# Mutating a minibinder against a DUF4440 domain-containing protein

The target was a DUF4440 domain-containing protein from Verrucomicrobiota, and the binder was a helical miniprotein of 80 residues.

Target sequence: MNSPMDSVVALVHRWMDAVNSGRLETVVGLYAEEAVLLPTFSPHALRTPAARLAYFTMLTTRPGLRVSLHENTVRVQSAGGKVEIASGIYRFHVEIDGEPLVFEARFSLIVDVTQSRPILHHHSSQLPRTLS

Starting binder sequence: NNVSKEEDERSARKVMKSIAILRDAVLNGEMSVEEGRDLAEDVLKGYFEAGKITAQTFQQLFQTMDDLFDELEEELRKRQ

In silico complex, binder last:
């Protein structure tokens, strides 16, 4: 691990791997106790471990659910001290009525990778449909 | 849907575990009754839409969930 940027990008991959493997306690365990998750597929701000567990339980029940990263969109910036901000685009792949669909989302992660629960804040929102 | 009896029962137990966790969070003041109920509904509907529980099991679990959160709302109101 050569830099704070490498550590933050590795965290994004740990998050995706936990979601893709359905390891619910692993993914929830990446969030600080007081972390806030503004998730892609729920209107609720998820402010507690129980709320985040319920969300990921619902998300991972979807047939064919998989998250993939637009690697070239990922940016990491320092927010001062040990706090870093990761932003980028990932894709949620799901099957609806046997049809593969892709939902792109913008994310922001505020993290301190020196903590055992490094995610301090996570905002994820679907990209809007163009109006033309 | 064509879920096996075994999968239906296993999934029902997982839904009930999720509901119990949310109930405890509401009792501990970690979230409102409304938030807990909405999250529980999301989990239950997720299992049904994924074809992991039958329509009959869905209806039974929904009633159980609804009764549980109604009781919880009443209990919390009495503590005012």
């Amino acid at each position: 691990m050569n830099s704070p940027m490498d550590s933050v990008v590795a965290l994004v991959h740990r998050w995706m791997d936990a979601v893709n493997s359905g390891r619910l306690e692993t993914v929830v365990g990446l969030y600080a106790e007081e972390a806030v998750l503004l998730p892609t597929f729920s209107p609720h701000a998820l402010r507690t471990p129980a709320a985040r567990l319920a969300y990921f339980t619902m998300l991972t029940t979807r047939p064919g659910l998989r998250v993939s990263l637009h690697e070239n969109t990922v940016r990491v910036q320092s927010a001062g001290g040990k706090v870093e901000i990761a932003s980028g685009i990932y894709r949620f792949h799901v099957e609806i009525d046997g049809e593969p669909l892709v939902f792109e989302a913008r994310f922001s992660l505020i993290v301190d990778v020196t903590q055992s629960r490094p995610i301090l804040h996570h905002h994820s929102s679907q990209l809007p449909r163009t109006l033309s | 849907n064509n879920v096996s009896k075994e999968e239906d029962e296993r999934s029902a137990r997982k839904v009930m575990k999720s509901i119990a966790i949310l109930r405890d969070a509401v009792l501990n003041g970690e979230m409102s009754v409304e938030e807990g109920r909405d999250l529980a509904e999301d989990v239950l509907k997720g299992y049904f839409e994924a074809g992991k529980i039958t329509a009959q099991t869905f209806q039974q679990l929904f009633q159980t969930m609804d009764d549980l959160f109604d009781e919880l709302e009443e209990e919390l109101r009495k503590r005012q």

The site centred on a target helix bearing Ala50, Ala51, Leu53, Ala54, Thr57, Met58 and Thr61. A loop containing His44 and Leu46 preceded this helix, and another containing Arg62 and Pro63 followed it.

All structures and binding changes described here were predicted by computation, and none was observed in an experiment. Each round introduced a mutation into the current lead, the best binder up to that point.

## Round 1: Ser18Val

Ser18, in the binder's first helix, only grazed target Thr57. Its replacement by valine had a favorable predicted consequence for complex formation, and the mutant became the current lead.

Val18 packed against target Ala54 and Thr57. Elsewhere, binder Ile21 gained contact with target Ala50, and the backbone of binder Gly46 formed a hydrogen bond to target Thr61. Valine's branched hydrocarbon probably suited the methyl groups of alanine and threonine better than the small, polar serine had.

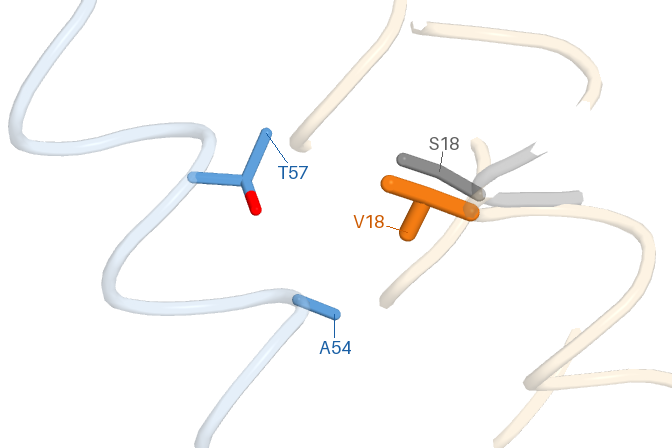
Ser18Val beside target Ala54 and Thr57, with the old side chain in gray, the new one in orange and target residues in blue. Dashes in these pictures mark polar contacts in a single prediction; only those that persist from model to model count as bonds in the text.

## Round 2: Ile21Asn

Binder Ile21, about a turn farther along the first helix, rested on target Ala50 and Leu53. With asparagine in its place, the model looked like a large step backward, and the mutation was discarded.

Asn21 hardly reached either residue. The hydrogen bond from binder Gly46 to target Thr61 disappeared, although binder Leu39 gained contact with target Leu46. A polar amide was probably a poor substitute for isoleucine against these nonpolar side chains.

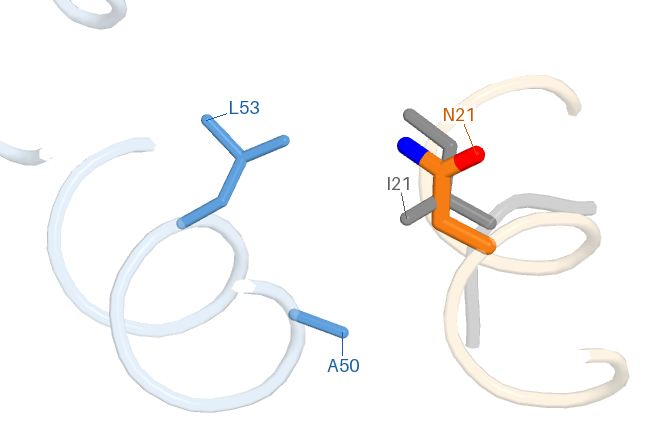
Ile21Asn shown with target Ala50 and Leu53.

## Round 3: Gly36Ala

Gly36, in the binder's second helix, had no lasting contact with the target. Were alanine adopted here, the model indicated, the target would be held about equally tightly, so glycine stayed.

Ala36 also made no steady contact. Alanine generally favors a helix more than glycine does, but that tendency brought no evident benefit here.

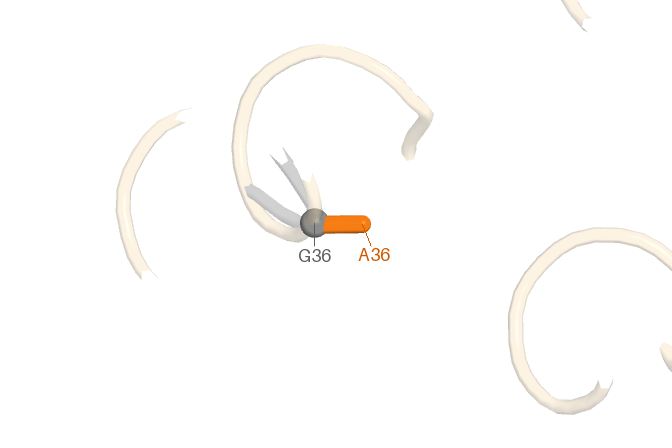
Gly36Ala, with no target residue near enough to be drawn.

## Round 4: Ala50Ser

The binder's own Ala50, near the end of its second helix, packed against target Thr61 and Pro63. Carrying serine there, the modelled complex appeared about as stable as that of the current lead, which was retained.

Ser50 preserved this packing and added hydrogen bonding to target Thr61, including its backbone. A hydroxyl must give up bonds with water to make bonds in an interface, and the exchange may have been roughly even.

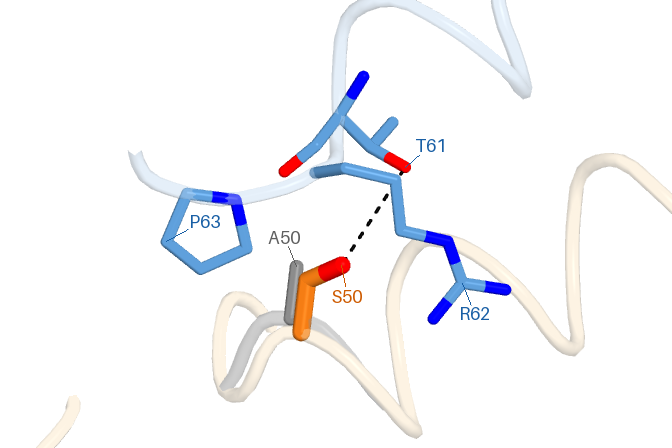
Ala50Ser shown with target Thr61, Arg62 and Pro63.

## Round 5: Asn1Ser

Asn1, at the binder's amino terminus, made no steady target contact. The serine mutant was predicted to bind about as strongly as the current lead and was not kept.

Ser1 did not engage the target either, so this exchange of small polar residues presumably had little to act on.

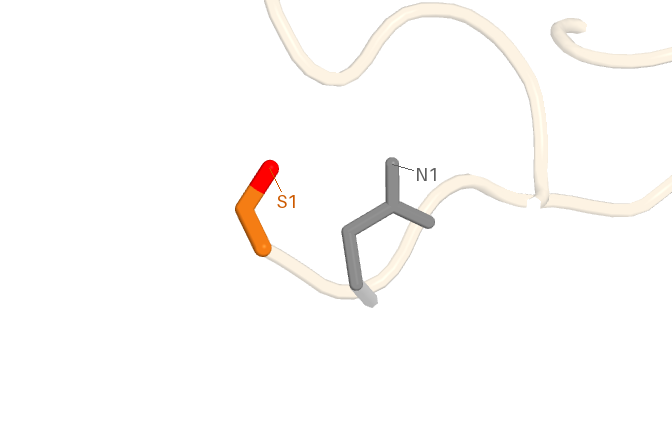
Asn1Ser, with no target residue within drawing range.

## Round 6: Ala50Ile

Isoleucine was next placed at binder position 50, where alanine touched target Thr61 and Pro63. Introducing it gave much looser predicted binding, and alanine remained.

Ile50 reached target Arg62 as well as Thr61 and Pro63, but the hydrogen bond between binder Gly46 and target Thr61 was lost. The bulky, branched side chain may have prevented the end of the helix from settling against the target. Touching more of the target did not amount to a better fit.

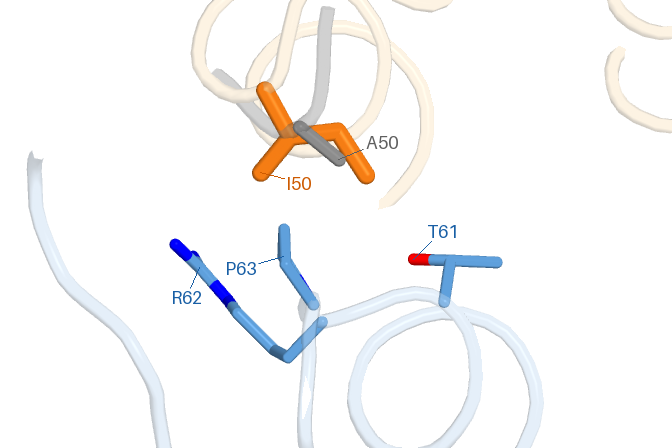
Ala50Ile shown with target Thr61, Arg62 and Pro63.

## Round 7: Ala50Tyr

The same binder alanine, lying against target Thr61 and Pro63, was then changed to tyrosine. The computed consequence for complex formation was a loss, and the current lead stood.

Tyr50 packed on target Thr61, Arg62 and Pro63. Binder Gly46 again lost its hydrogen bond, and the salt bridge from binder Glu49 to target Arg62 also broke. Crowding was a plausible cause, but the larger tyrosine did less harm than isoleucine, so shape probably mattered along with volume.

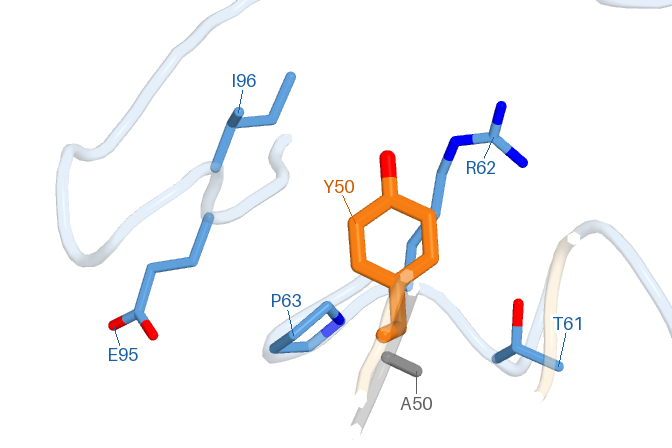
Ala50Tyr shown with target Thr61, Arg62, Pro63, Glu95 and Ile96.

## Round 8: Glu49Met

Glu49, in the binder's second helix, formed a salt bridge with target Arg62. In the prediction, the methionine mutant looked neither better nor worse, and glutamate was retained.

Met49 made no steady target contact. The salt bridge therefore seemed to contribute little, as is common where water competes for both charges. This also suggested that its loss was not the main problem with Ala50Tyr.

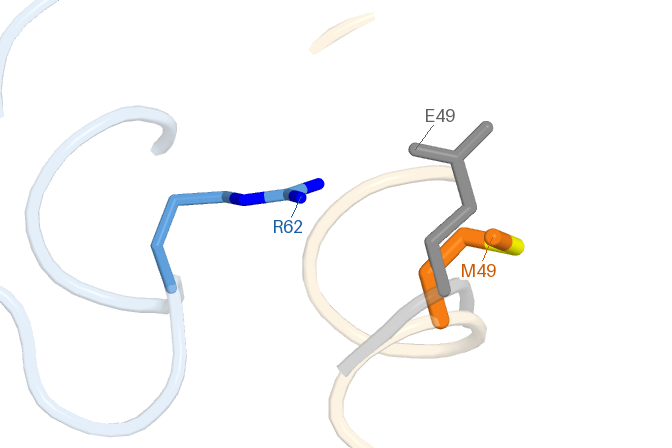
Glu49Met shown with target Arg62.

## Round 9: Asp38Gln

Asp38, earlier in the binder's second helix, packed against target His44 in the current lead. With glutamine substituted, the target was expected to be held more weakly, and the mutation was dropped.

Gln38 still packed on His44, so the contacts did not explain the decline. The shorter, negatively charged aspartate may have been a better partner for the histidine ring.

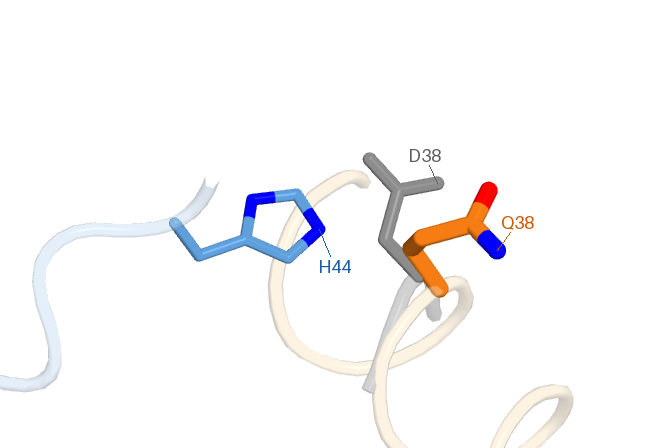
Asp38Gln shown with target His44.

## Round 10: Gly46Ala

Gly46, in the binder's second helix, met target Thr61 through a backbone hydrogen bond. Carrying alanine at this position, the complex appeared more stable in the model, and Ser18Val/Gly46Ala became the current lead.

Ala46 packed against target Met58 and Thr61, and the hydrogen bond was no longer seen. Binder Leu39 shifted its contact from target His44 to target Leu46, while binder Ala50 lost touch with target Thr61. The new methyl group probably filled space that glycine had left empty. Since the same substitution had made no difference at position 36, away from the target, packing was a likelier explanation than helix stabilization alone.

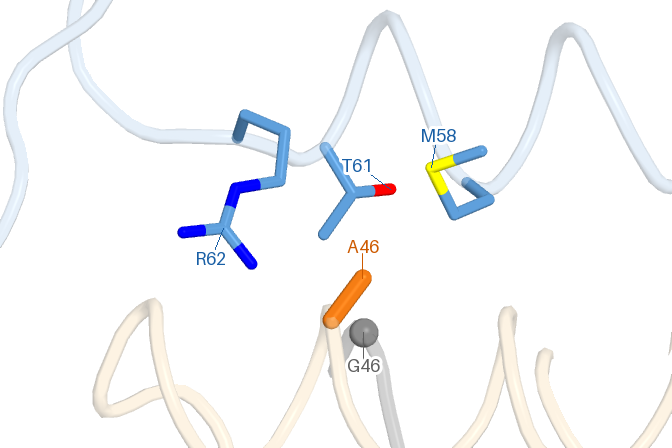
Gly46Ala shown with target Met58, Thr61 and Arg62.

## Round 11: Ile21Asn

Ile21Asn was evaluated again, now in a binder whose Ile21 packed on target Ala50. The mutant was predicted to bind more weakly than the current lead and was set aside.

Asn21 only brushed target Ala50 and Leu53, and binder Met31 also lost its contact with target Ala50. The penalty was smaller than before, but both backgrounds suggested a preference for nonpolar packing here.

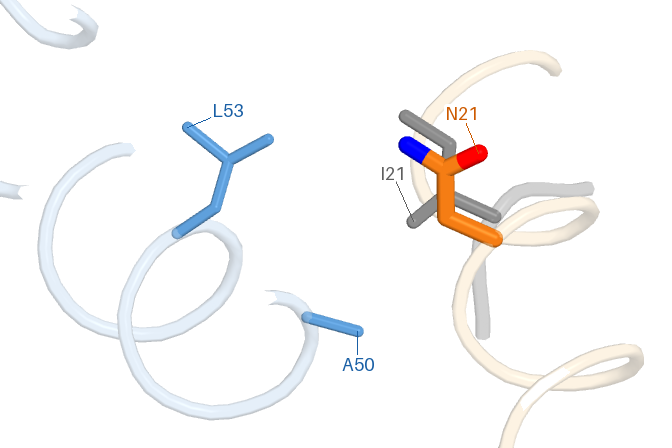
Ile21Asn shown with target Ala50 and Leu53.

## Round 12: Tyr47His

Tyr47, in the binder's second helix, lay against target Thr61. Introducing histidine left predicted binding about steady, and tyrosine was kept.

His47 also packed on Thr61, and binder Ala50 regained contact with that target residue. Either flat ring seemed able to cover the threonine, with no apparent need for the tyrosine hydroxyl.

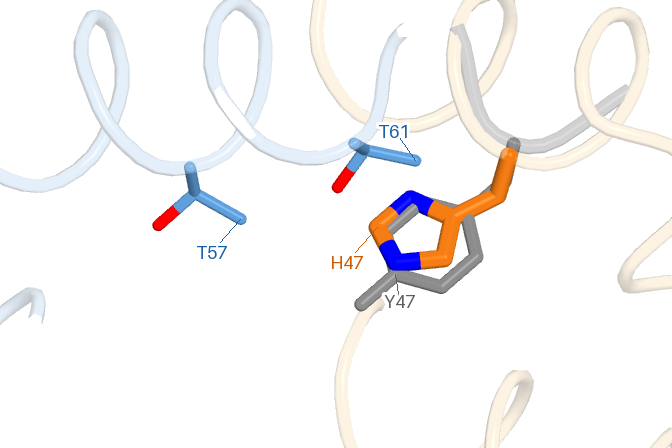
Tyr47His shown with target Thr57 and Thr61.

## Round 13: Lys17Met

Lys17, next to Val18 in the binder's first helix, had no persistent target contact. Changing it to methionine made essentially no difference to predicted complex formation, and the current lead was unchanged.

Met17 found no steady partner either. Neighboring residues in a helix point about 100 degrees apart, which probably explained why a nonpolar side chain helped at position 18 but not here.

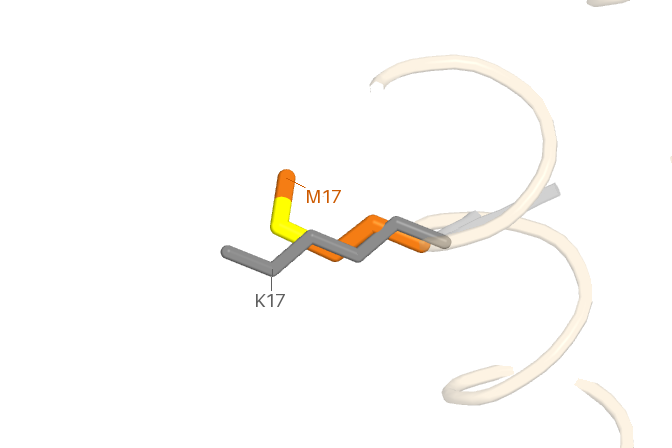
Lys17Met, with no target residue close enough to appear.

## Round 14: Leu39Trp

Leu39, in the binder's second helix, packed against target Leu46 and Ala51. The tryptophan mutant looked like a severe setback in the prediction and was rejected.

The model could not place this binder on the target with confidence, so no new contacts could be assigned. The rigid indole ring was probably too large for the space that leucine occupied between the target's loop and helix.

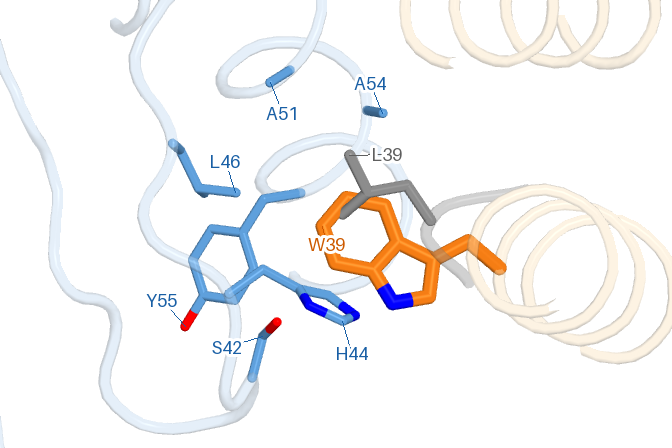
Leu39Trp shown with target Ser42, His44, Leu46, Ala51, Ala54 and Tyr55.

## Round 15: Lys78Ala

Lys78, in the binder's third helix, made no stable contact with the target. With alanine there, the target was expected to be held about as tightly as before, and lysine stayed.

Ala78 likewise lay outside the interface. Binder Met31 lost contact with target Ala50, apparently at little cost, which suggested that the same loss was not the main cause of the decline in round 11.

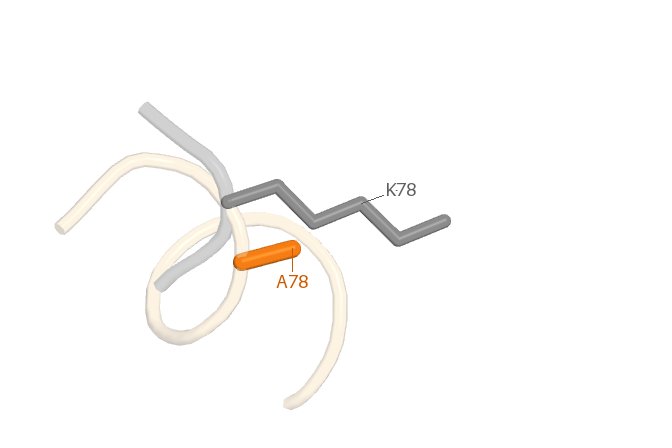
Lys78Ala, with no target residue near enough to be shown.

## Round 16: Ala50Asp

Binder Ala50, which in the current lead touched only target Pro63, was changed to aspartate. Carrying this mutation, the modelled complex appeared far less stable, and alanine was retained.

Asp50 packed on target Thr61 and Pro63 but formed no salt bridge with the nearby Arg62. Partly burying an unpaired charge was probably costly, and a negative charge is also unfavorable near the carboxyl end of a helix. Taken together, the variants suggested that this position suited small, uncharged residues.

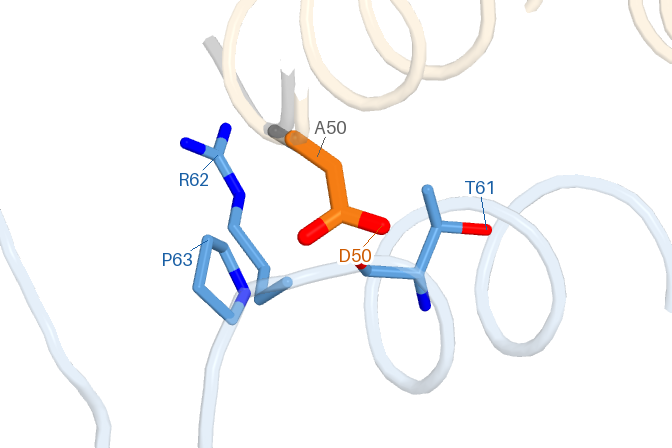
Ala50Asp shown with target Thr61, Arg62 and Pro63.

## The final design

The best design was Ser18Val/Gly46Ala. Its interface was modelled with confidence, and it was predicted to bind far better than the starting binder.

Final binder sequence: NNVSKEEDERSARKVMKVIAILRDAVLNGEMSVEEGRDLAEDVLKAYFEAGKITAQTFQQLFQTMDDLFDELEEELRKRQ

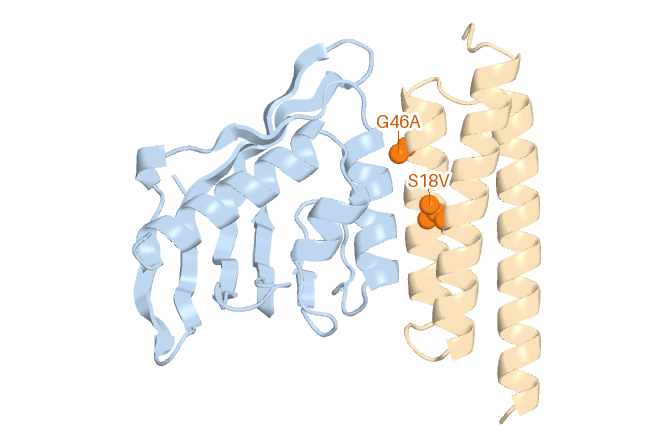
The whole final complex, with the target in pale blue, the binder in pale orange and the side chains that differ from the start as orange spheres.

## What this target wants from a binder

The predictions favored closely fitted nonpolar side chains along the target helix. On the binder, these were valine at 18 against target Ala54, isoleucine at 21 against target Ala50, leucine at 39 against target Leu46 and Ala51, and alanine at 46 against target Met58 and Thr61. Binder Leu22, Met31 and Val43 extended this surface, although they were never varied.

Toward the edges of the site, the predictions preferred aspartate to glutamine at binder position 38, beside target His44. Position 47 accepted tyrosine or histidine against target Thr61, and position 50 accepted alanine or serine against target Pro63. The salt bridge to target Arg62 appeared dispensable, and the mutations tried outside the interface offered no gain.

The changes to avoid, according to the predictions, were a polar amide at binder position 21, a side chain as large as tryptophan at 39, and bulk or negative charge at 50.